Substitutions in a nanobody designed against an Acidobacteriota DRBM domain-containing protein

The target is a DRBM domain-containing protein from an Acidobacteriota bacterium, possibly a single domain of it.

Target sequence: MKMSKVFADFKRINTQCELRRTLEFMIGKTTYRVEVLYCYSNPKSPWSAQAYSESHNAWKCVSNFPWVGERNEEAAIRAALSFLEDLGARRLHRLVA

Starting nanobody (VHH), numbered sequentially along the chain: QVQLQESGGGLVQPGGSLRLSCAASGLKLKHYPVGWFRQAPGKEREFVAMIRASDGSTDYADSVKGRFTISRDNGKNTVYLQMDSLKPEDTAVYYCAAGNSFFYDYRDEGAYGSWGQGTQVTVSS

Here is the predicted structure of the unmutated complex.
Amino acid sequence: MKMSKVFADFKRINTQCELRRTLEFMIGKTTYRVEVLYCYSNPKSPWSAQAYSESHNAWKCVSNFPWVGERNEEAAIRAALSFLEDLGARRLHRLVA
Amino acid sequence: QVQLQESGGGLVQPGGSLRLSCAASGLKLKHYPVGWFRQAPGKEREFVAMIRASDGSTDYADSVKGRFTISRDNGKNTVYLQMDSLKPEDTAVYYCAAGNSFFYDYRDEGAYGSWGQGTQVTVSS
């Protein structure tokens, strides 16, 4: 069973990632903040990102944002932007329909 | 809800080739690392190959390097495993998986949260 791996994963997040950079930008009318992380637990893919959107003067986690590892910082930033652009495109499609 | 479905398995003679497919619904595979794992009878499931989300870079188990090629078609939301120069030792159930955790190395099955049901590959004369 994989419950012990779940607990180990949680513990490693709390102790093995460093915030390296914060980016802010707009896609459409939404302001996003992307935090770029370096995580020692995944040594071949240590670069990752988390994303937040601004709403009502507060930052909220972007739902279902993929928290995945990449080989370098540029790849992590590009992955984050790719997801956020797809999210923005789906939102526009729903509004038009 | 995420669903992964492998296909393309079968019986093939040594030296032959097969192409496995992993089609996804409920997520876009281009945003996730995707891995192939295999399990022979009586053995632990082992890493075969993976492809990363952003730059599409790959990693392979030493036992399959030069013979297997992982690729992704984002338009079809599908990942492939091209298996050439097949050996009896490649006989196994092959699983695809999509990663949603980076707490483990992507060679570790614990890094993957969504799995297919598997497709059988049998290499036998």
């Amino acid at each position: 069973m994989k419950m012990s791996k779940v607990f180990a994963d949680f513990k490693r997040i709390n102790t093995q990632c460093e915030l390296r950079r914060t980016l802010e930008f707009m896609i459409g009318k939404t302001t996003y903040r992307v935090e770029v992380l370096y995580c020692y637990s995944n040594p071949k893919s240590p670069w990752s990102a988390q994303a937040y959107s601004e709403s009502h003067n507060a930052w909220k986690c972007v739902s279902n944002f993929p928290w995945v590892g990449e080989r370098n910082e540029e790849a992590a930033i590009r992955a984050a932007l790719s997801f956020l652009e797809d999210l923005g495109a789906r939102r526009l499609h729903r509004l038009v329909a | 809800q995420v669903q992964l479905q492998e296909s393309g398995g079968g019986l093939v003679q040594p030296g032959g080739s097969l192409r496995l497919s992993c089609a996804a619904s409920g997520l876009k595979l281009k945003h996730y690392p995707v891995g192939w794992f295999r399990q022979a009878p009586g053995k632990e499931r082992e890493f075969v190959a993976m492809i990363r989300a952003s730059d599409g870079s790959t990693d392979y188990a030493d036992s399959v390097k030069g013979r297997f090629t992982i690729s992704r078609d984002n338009g079809k939301n599908t990942v492939y495993l091209q298996m050439d120069s097949l050996k009896p030792e490649d006989t196994a159930v092959y699983y695809c998986a999509a990663g949603n955790s980076f707490f483990y190395d992507y060679r570790d099955e614990g890094a993957y949260g969504s799995w297919g049901q598997g497709t059988q590959v049998t290499v036998s004369s």

All structures and binding outcomes here are computed predictions, and none has been tested in an assay.

Trial 1. D105P, in CDR3 of the starting design, is predicted to be neutral. The aspartate only grazes target residues S41, N42 and K44, and the proline stays just as loosely beside S41 and N42. The negative charge therefore seems dispensable, and the loop tolerates a more rigid backbone here. The starting design remains the parent.

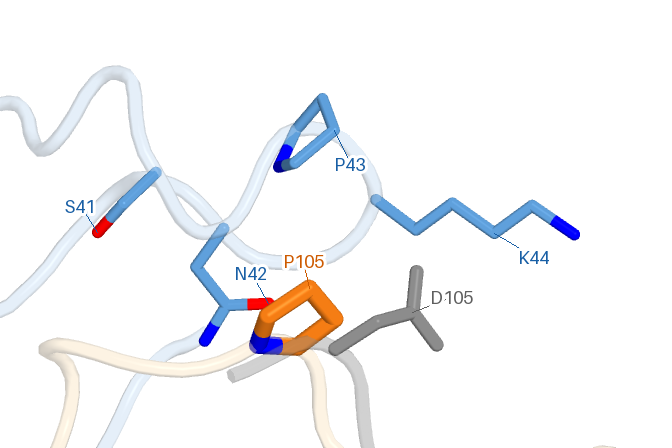
D105P beside target S41, N42, P43 and K44, with the old side chain in gray, the new one in orange and target residues in blue. Here and below, any dashes link polar atoms that lie close in one sampled model; the text follows the consensus of the predictions, so the two can differ.

Trial 2. S57H, in CDR2, is predicted to be strongly deleterious. The serine hydrogen-bonds to target R71 and rests against it, whereas the histidine variant cannot be placed reliably on the target. An imidazole ring may be too large for a spot where a small hydroxyl meets the arginine.

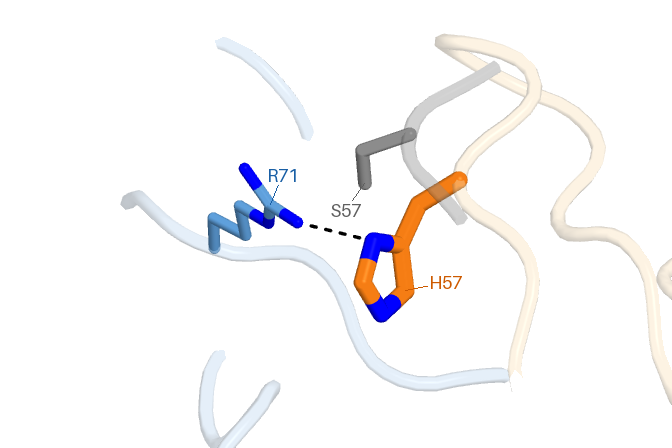
S57H and target R71.

Trial 3. For G99R, in CDR3, the prediction is strongly deleterious. The glycine lies just within reach of target V68, and with arginine no dependable binding mode emerges. Glycine takes up little space and allows unusual backbone angles, and the loop may rely on either property.

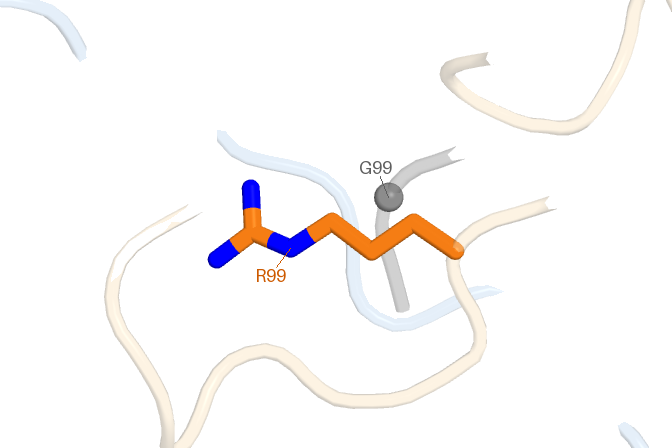
G99R, with no target residue near enough to be drawn.

Trial 4. S57L is predicted to be deleterious. Leucine cannot reproduce the serine's hydrogen bond to target R71, and the variant's placement is uncertain. Since both a polar ring and an aliphatic branch do worse than serine, this CDR2 position probably needs a side chain that is small as well as polar.

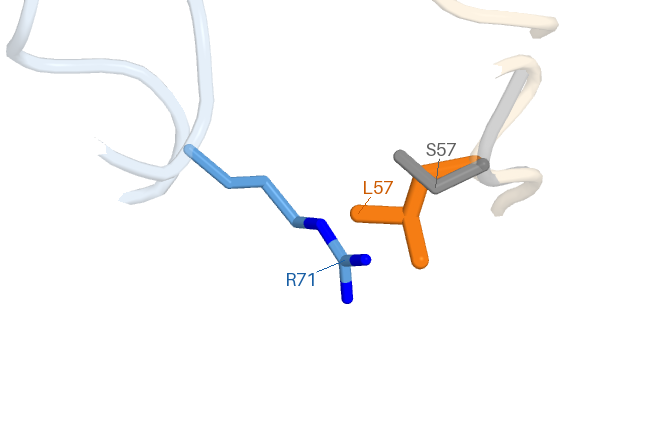
S57L near target R71, with the variant laid onto the parent's pose.

Trial 5. A deleterious effect is predicted for Y106F, in CDR3. The tyrosine lies against target S45 and G69 and hydrogen-bonds to the G69 backbone. Phenylalanine keeps the ring but lacks the hydroxyl, and the complex is no longer modelled with confidence. The hydroxyl probably anchors the ring to this target loop.

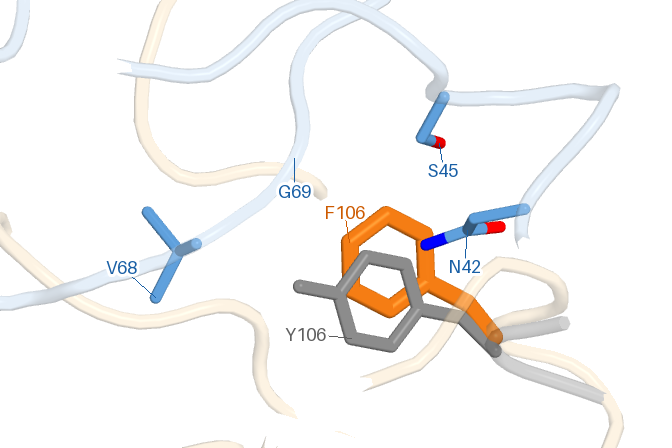
Y106F near target N42, S45, V68 and G69, with the variant laid onto the parent's pose.

Trial 6. F102P, in CDR3, is predicted to be beneficial. The phenylalanine contacts target C17, C39, S48, W67 and V68, and the smaller proline keeps all but C17. Elsewhere, binder H31 gains contact with target P66 and binder R52 hydrogen-bonds to the backbone of target K44, while binder F103 leaves target I13. Proline may stiffen the loop while still offering a nonpolar surface to this largely hydrophobic patch. The F102P variant becomes the parent.

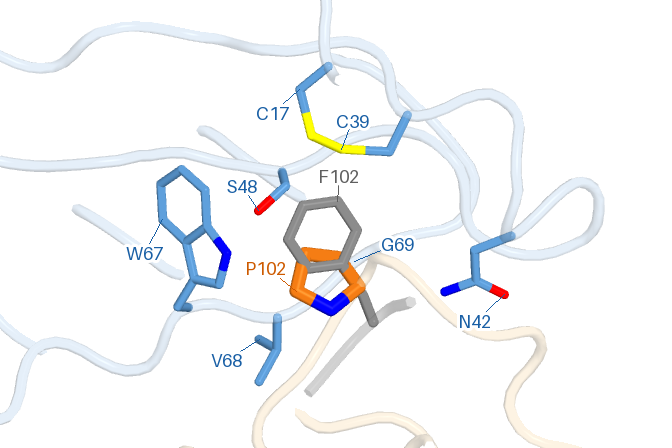
F102P among target C17, C39, N42, S48, W67, V68 and G69.

Trial 7. N100A, in CDR3, is predicted to be neutral. Asparagine and alanine alike only brush target W67 and V68, so the amide appears to contribute little. Binder S57 gains packing against target R71, and binder P102 loses it against target S48. The substitution is not kept.

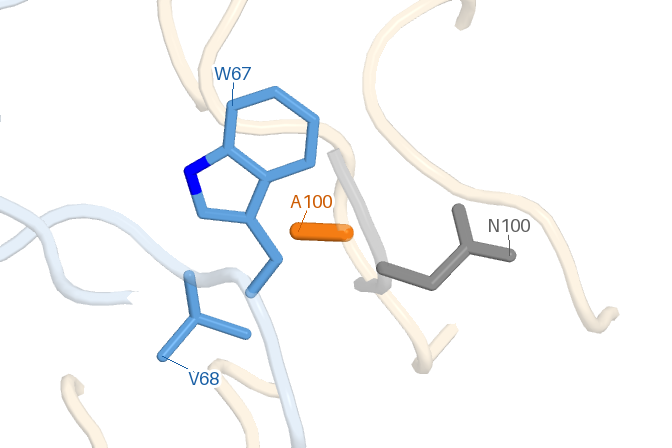
N100A beside target W67 and V68.

Trial 8. The predicted effect of P33T, in CDR1, is neutral. The proline sits against target V68, whereas the threonine makes no lasting contact. Binder R52 switches its backbone partner from target K44 to G69, and binder P102 gains a backbone hydrogen bond to target N42. Binder S54 trades its bonds to target E70 and A75 for a different bond to E70. These shifts may offset one another, and the parent is unchanged.

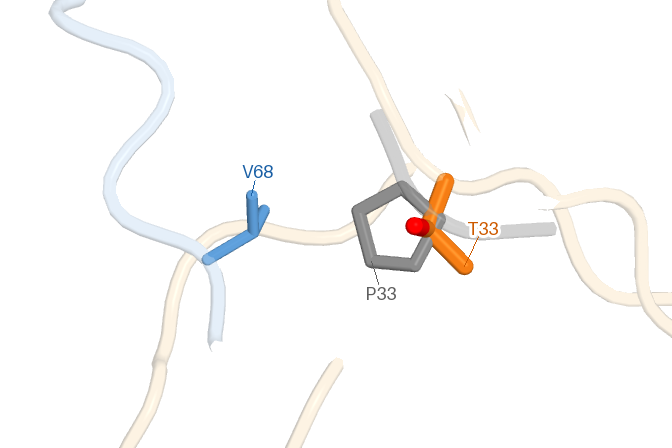
P33T and target V68.

Trial 9. K28L, in CDR1, is predicted to be beneficial. The lysine forms a salt bridge with target D86 but also lies near the like-charged R90. Leucine instead packs against L92 and L95 near the target's C-terminus, and binder F103 regains target I13. Relief of repulsion and the new hydrophobic contact plausibly outweigh the lost bridge, especially as D86 has other partners in CDR1. K28L/F102P becomes the parent.

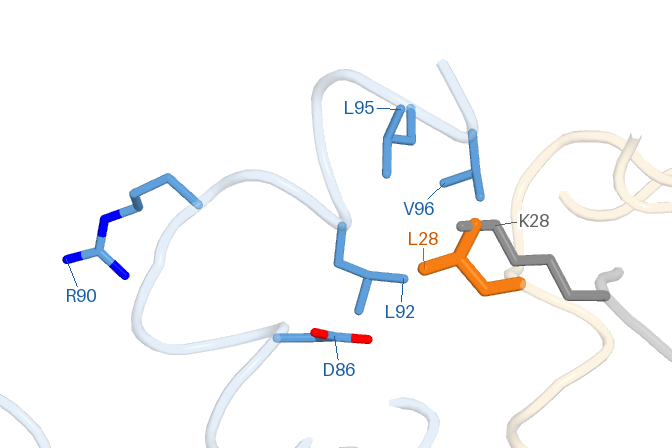
K28L with target D86, R90, L92, L95 and V96.

Trial 10. Y32E, in CDR1, is predicted to be strongly deleterious. The tyrosine lies on target P66 and hydrogen-bonds to the backbone of target N64, while the glutamate hardly reaches P66. Binder S54 gains contact with target E70, but binder F103 loses target I13. Aromatic rings pack well against proline, and a flexible carboxylate side chain is probably a poor replacement.

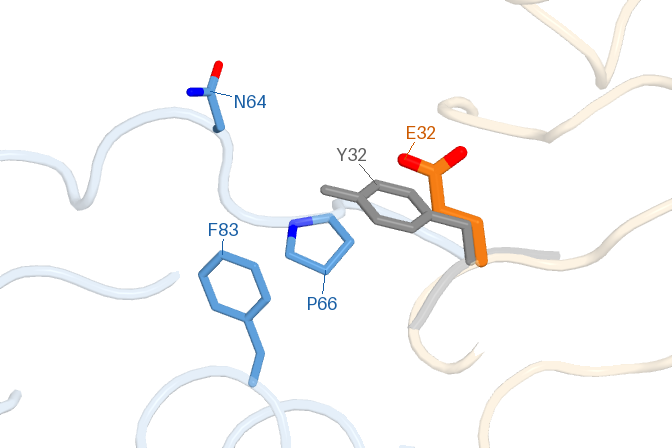
Y32E near target N64, P66 and F83.

Trial 11. G99R, now made in the K28L/F102P parent, is again predicted to be strongly deleterious. This time the arginine is seen packing on target V68, which the glycine only skims. Binder S54 gains a hydrogen bond to target E70, but binder R52 no longer packs on target R71 and binder F103 loses target I13. The long side chain may make its contact at the expense of the surrounding fit.

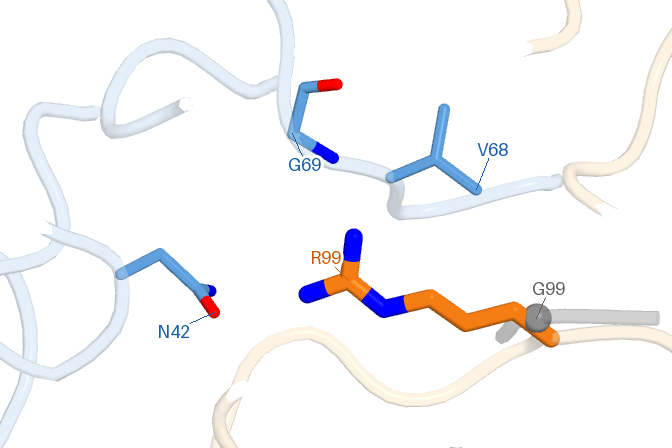
G99R with target N42, V68 and G69.

Trial 12. G99D is predicted to be deleterious as well. Like the glycine, the aspartate makes only marginal contact with target V68, so the contacts do not explain the result. With either charge disfavored, the position may need glycine's small size or backbone freedom, or may simply reject charge beside a valine.

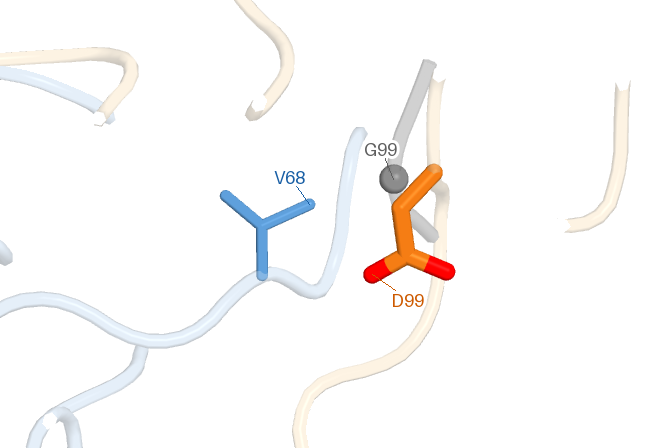
G99D and target V68.

Trial 13. D105P, repeated in the current parent, is once more predicted to be neutral. The aspartate grazes target S41, N42 and P43, and the proline only S41 and N42, but the nanobody shifts on the target. Binder Y32 reaches target F83, binder G99 pairs backbone to backbone with target W67, and binder S54 hydrogen-bonds to target E70. In exchange, binder R52 and P102 lose their packing on target R71 and V68, respectively. The substitution is not carried forward.

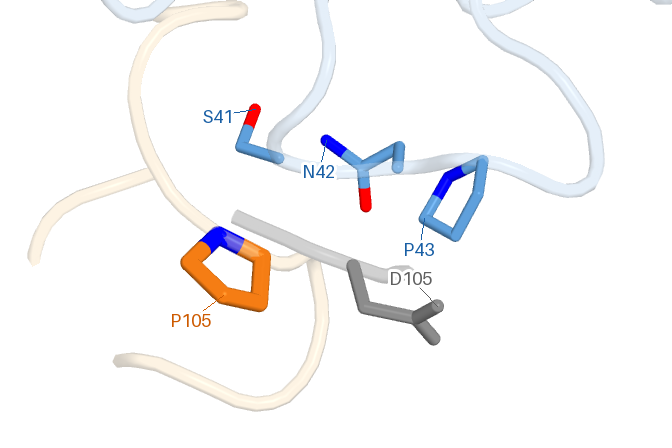
D105P beside target S41, N42 and P43.

Trial 14. A strongly deleterious outcome is predicted for H31V, in CDR1. The histidine lies against S82 and F83 of a target helix and hydrogen-bonds to D86 on the same helix. The valine variant has no well-defined position on the target. A short, branched side chain offers neither a flat ring nor a hydrogen-bond donor, and either loss could be responsible.

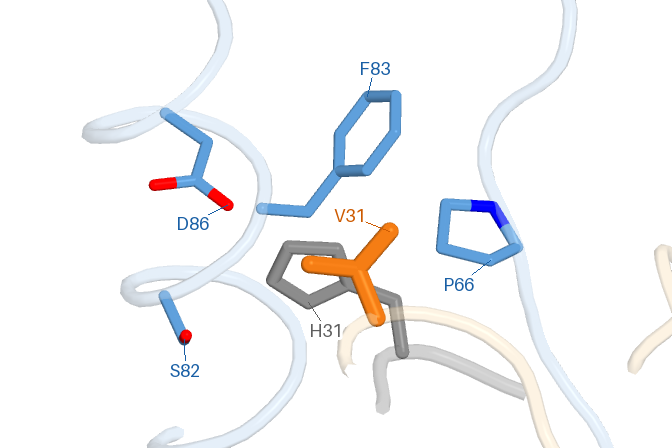
H31V with target P66, S82, F83 and D86.

Trial 15. G26N, in CDR1, is predicted to be neutral. The glycine is in faint contact with target V96, and the asparagine is in equally faint contact with target N64 and L95. The position appears to be peripheral, with room for a side chain but little for it to engage. The parent is retained.

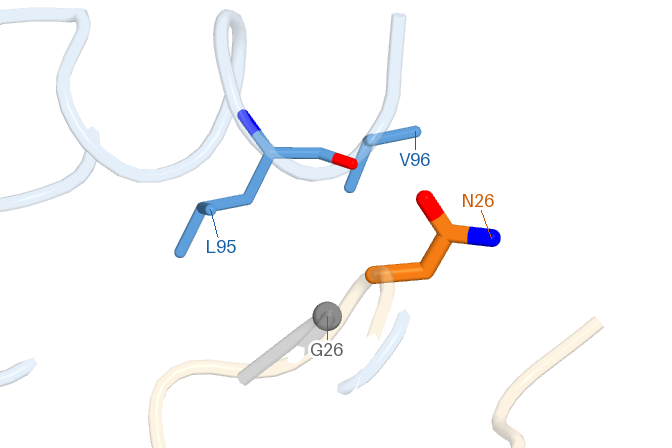
G26N near target L95 and V96.

Trial 16. R107D, in CDR3, is predicted to be strongly deleterious. The arginine sits near the like-charged target K44, and the aspartate packs against that lysine and forms a salt bridge with it. Despite this and some gains elsewhere, binder P102 loses contact with target C39 and V68, and the salt bridge to target R71 passes from binder D55 to D59. The favorable charge pair may come at the cost of drawing CDR3 off its hydrophobic patch.

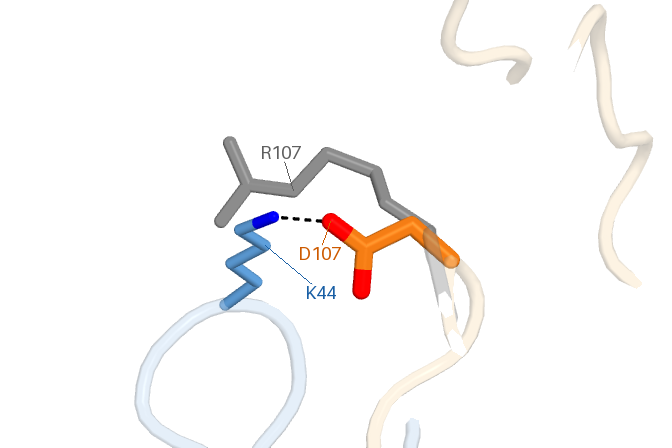
R107D and target K44.

Trial 17. For D105L, the predicted effect is strongly deleterious. The aspartate has only glancing contact with target S41, N42 and P43, yet the leucine variant cannot be docked with any certainty. Loss of charge is an unlikely cause, because proline is tolerated. Leucine may be too bulky here or may alter the shape of CDR3.

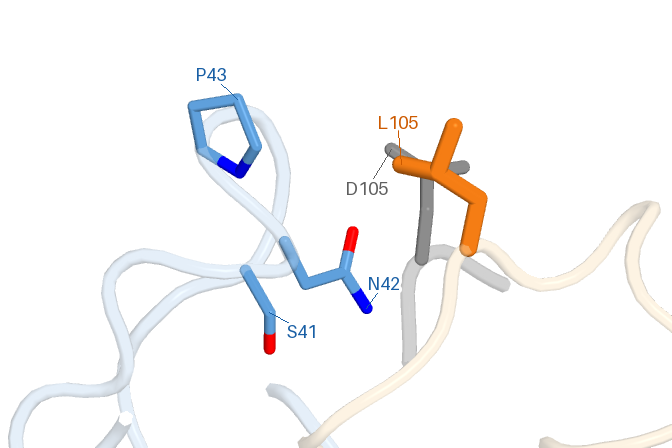
D105L beside target S41, N42 and P43.

Trial 18. S54A, in CDR2, is predicted to be beneficial. The serine contacts target A75 and hydrogen-bonds to its backbone. Alanine gives up that bond, keeps the main-chain hydrogen bond to target E70, and packs on E70, A75 and A79, although binder F103 loses target I13. A methyl group probably suits this alanine-lined helical surface better than a hydroxyl, which is costly to strip of water. The substitution is kept.

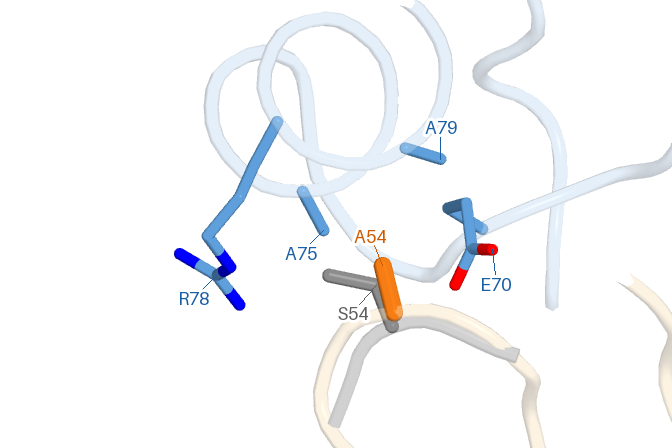
S54A with target E70, A75, R78 and A79.

The best design overall is K28L/S54A/F102P. It is predicted to be a large improvement on the starting design, and its interface is modelled with confidence.

Final sequence: QVQLQESGGGLVQPGGSLRLSCAASGLLLKHYPVGWFRQAPGKEREFVAMIRAADGSTDYADSVKGRFTISRDNGKNTVYLQMDSLKPEDTAVYYCAAGNSPFYDYRDEGAYGSWGQGTQVTVSS

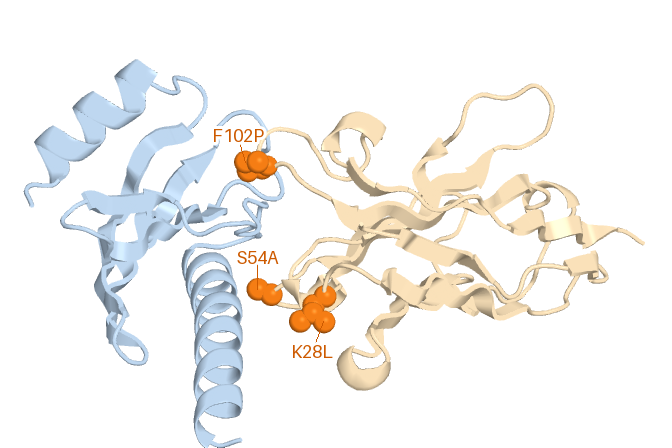
The final complex, with the target in pale blue, the binder in pale orange and the side chains that differ from the start as orange spheres.

The predictions favor a binder that engages this target through all three CDRs. In CDR1, H31 supplies a hydrogen-bonding ring against target S82, F83 and D86, K30 pairs with D86, and the aromatic Y32 covers target P66. Leucine is preferred to lysine at binder position 28, though its packing on target L92 and L95 is not a steady feature of the final model, so removing the charge near target R90 may matter more.

In CDR2, the predictions favor a small nonpolar residue at position 54, facing target A75 and A79, and a small polar one at 57, facing target R71, which binder R52 and D55 also engage. In CDR3, they favor a compact proline at 102 against target C39, W67 and V68, and the hydroxyl-bearing Y106 against target G69. Binder F103 adds packing on target Q16, C17 and W67, and the CDR3 backbone hydrogen-bonds to target S41 and N42.

The predictions disfavor larger side chains at binder position 57, charged replacements for G99, loss of the ring at 31 or 32, loss of the hydroxyl at 106, leucine at 105 and aspartate at 107. Positions 26, 33 and 100 accept the substitutions tried, without predicted benefit. As G99R and R107D suggest, a new contact or salt bridge is not favored when it unsettles the packing around it.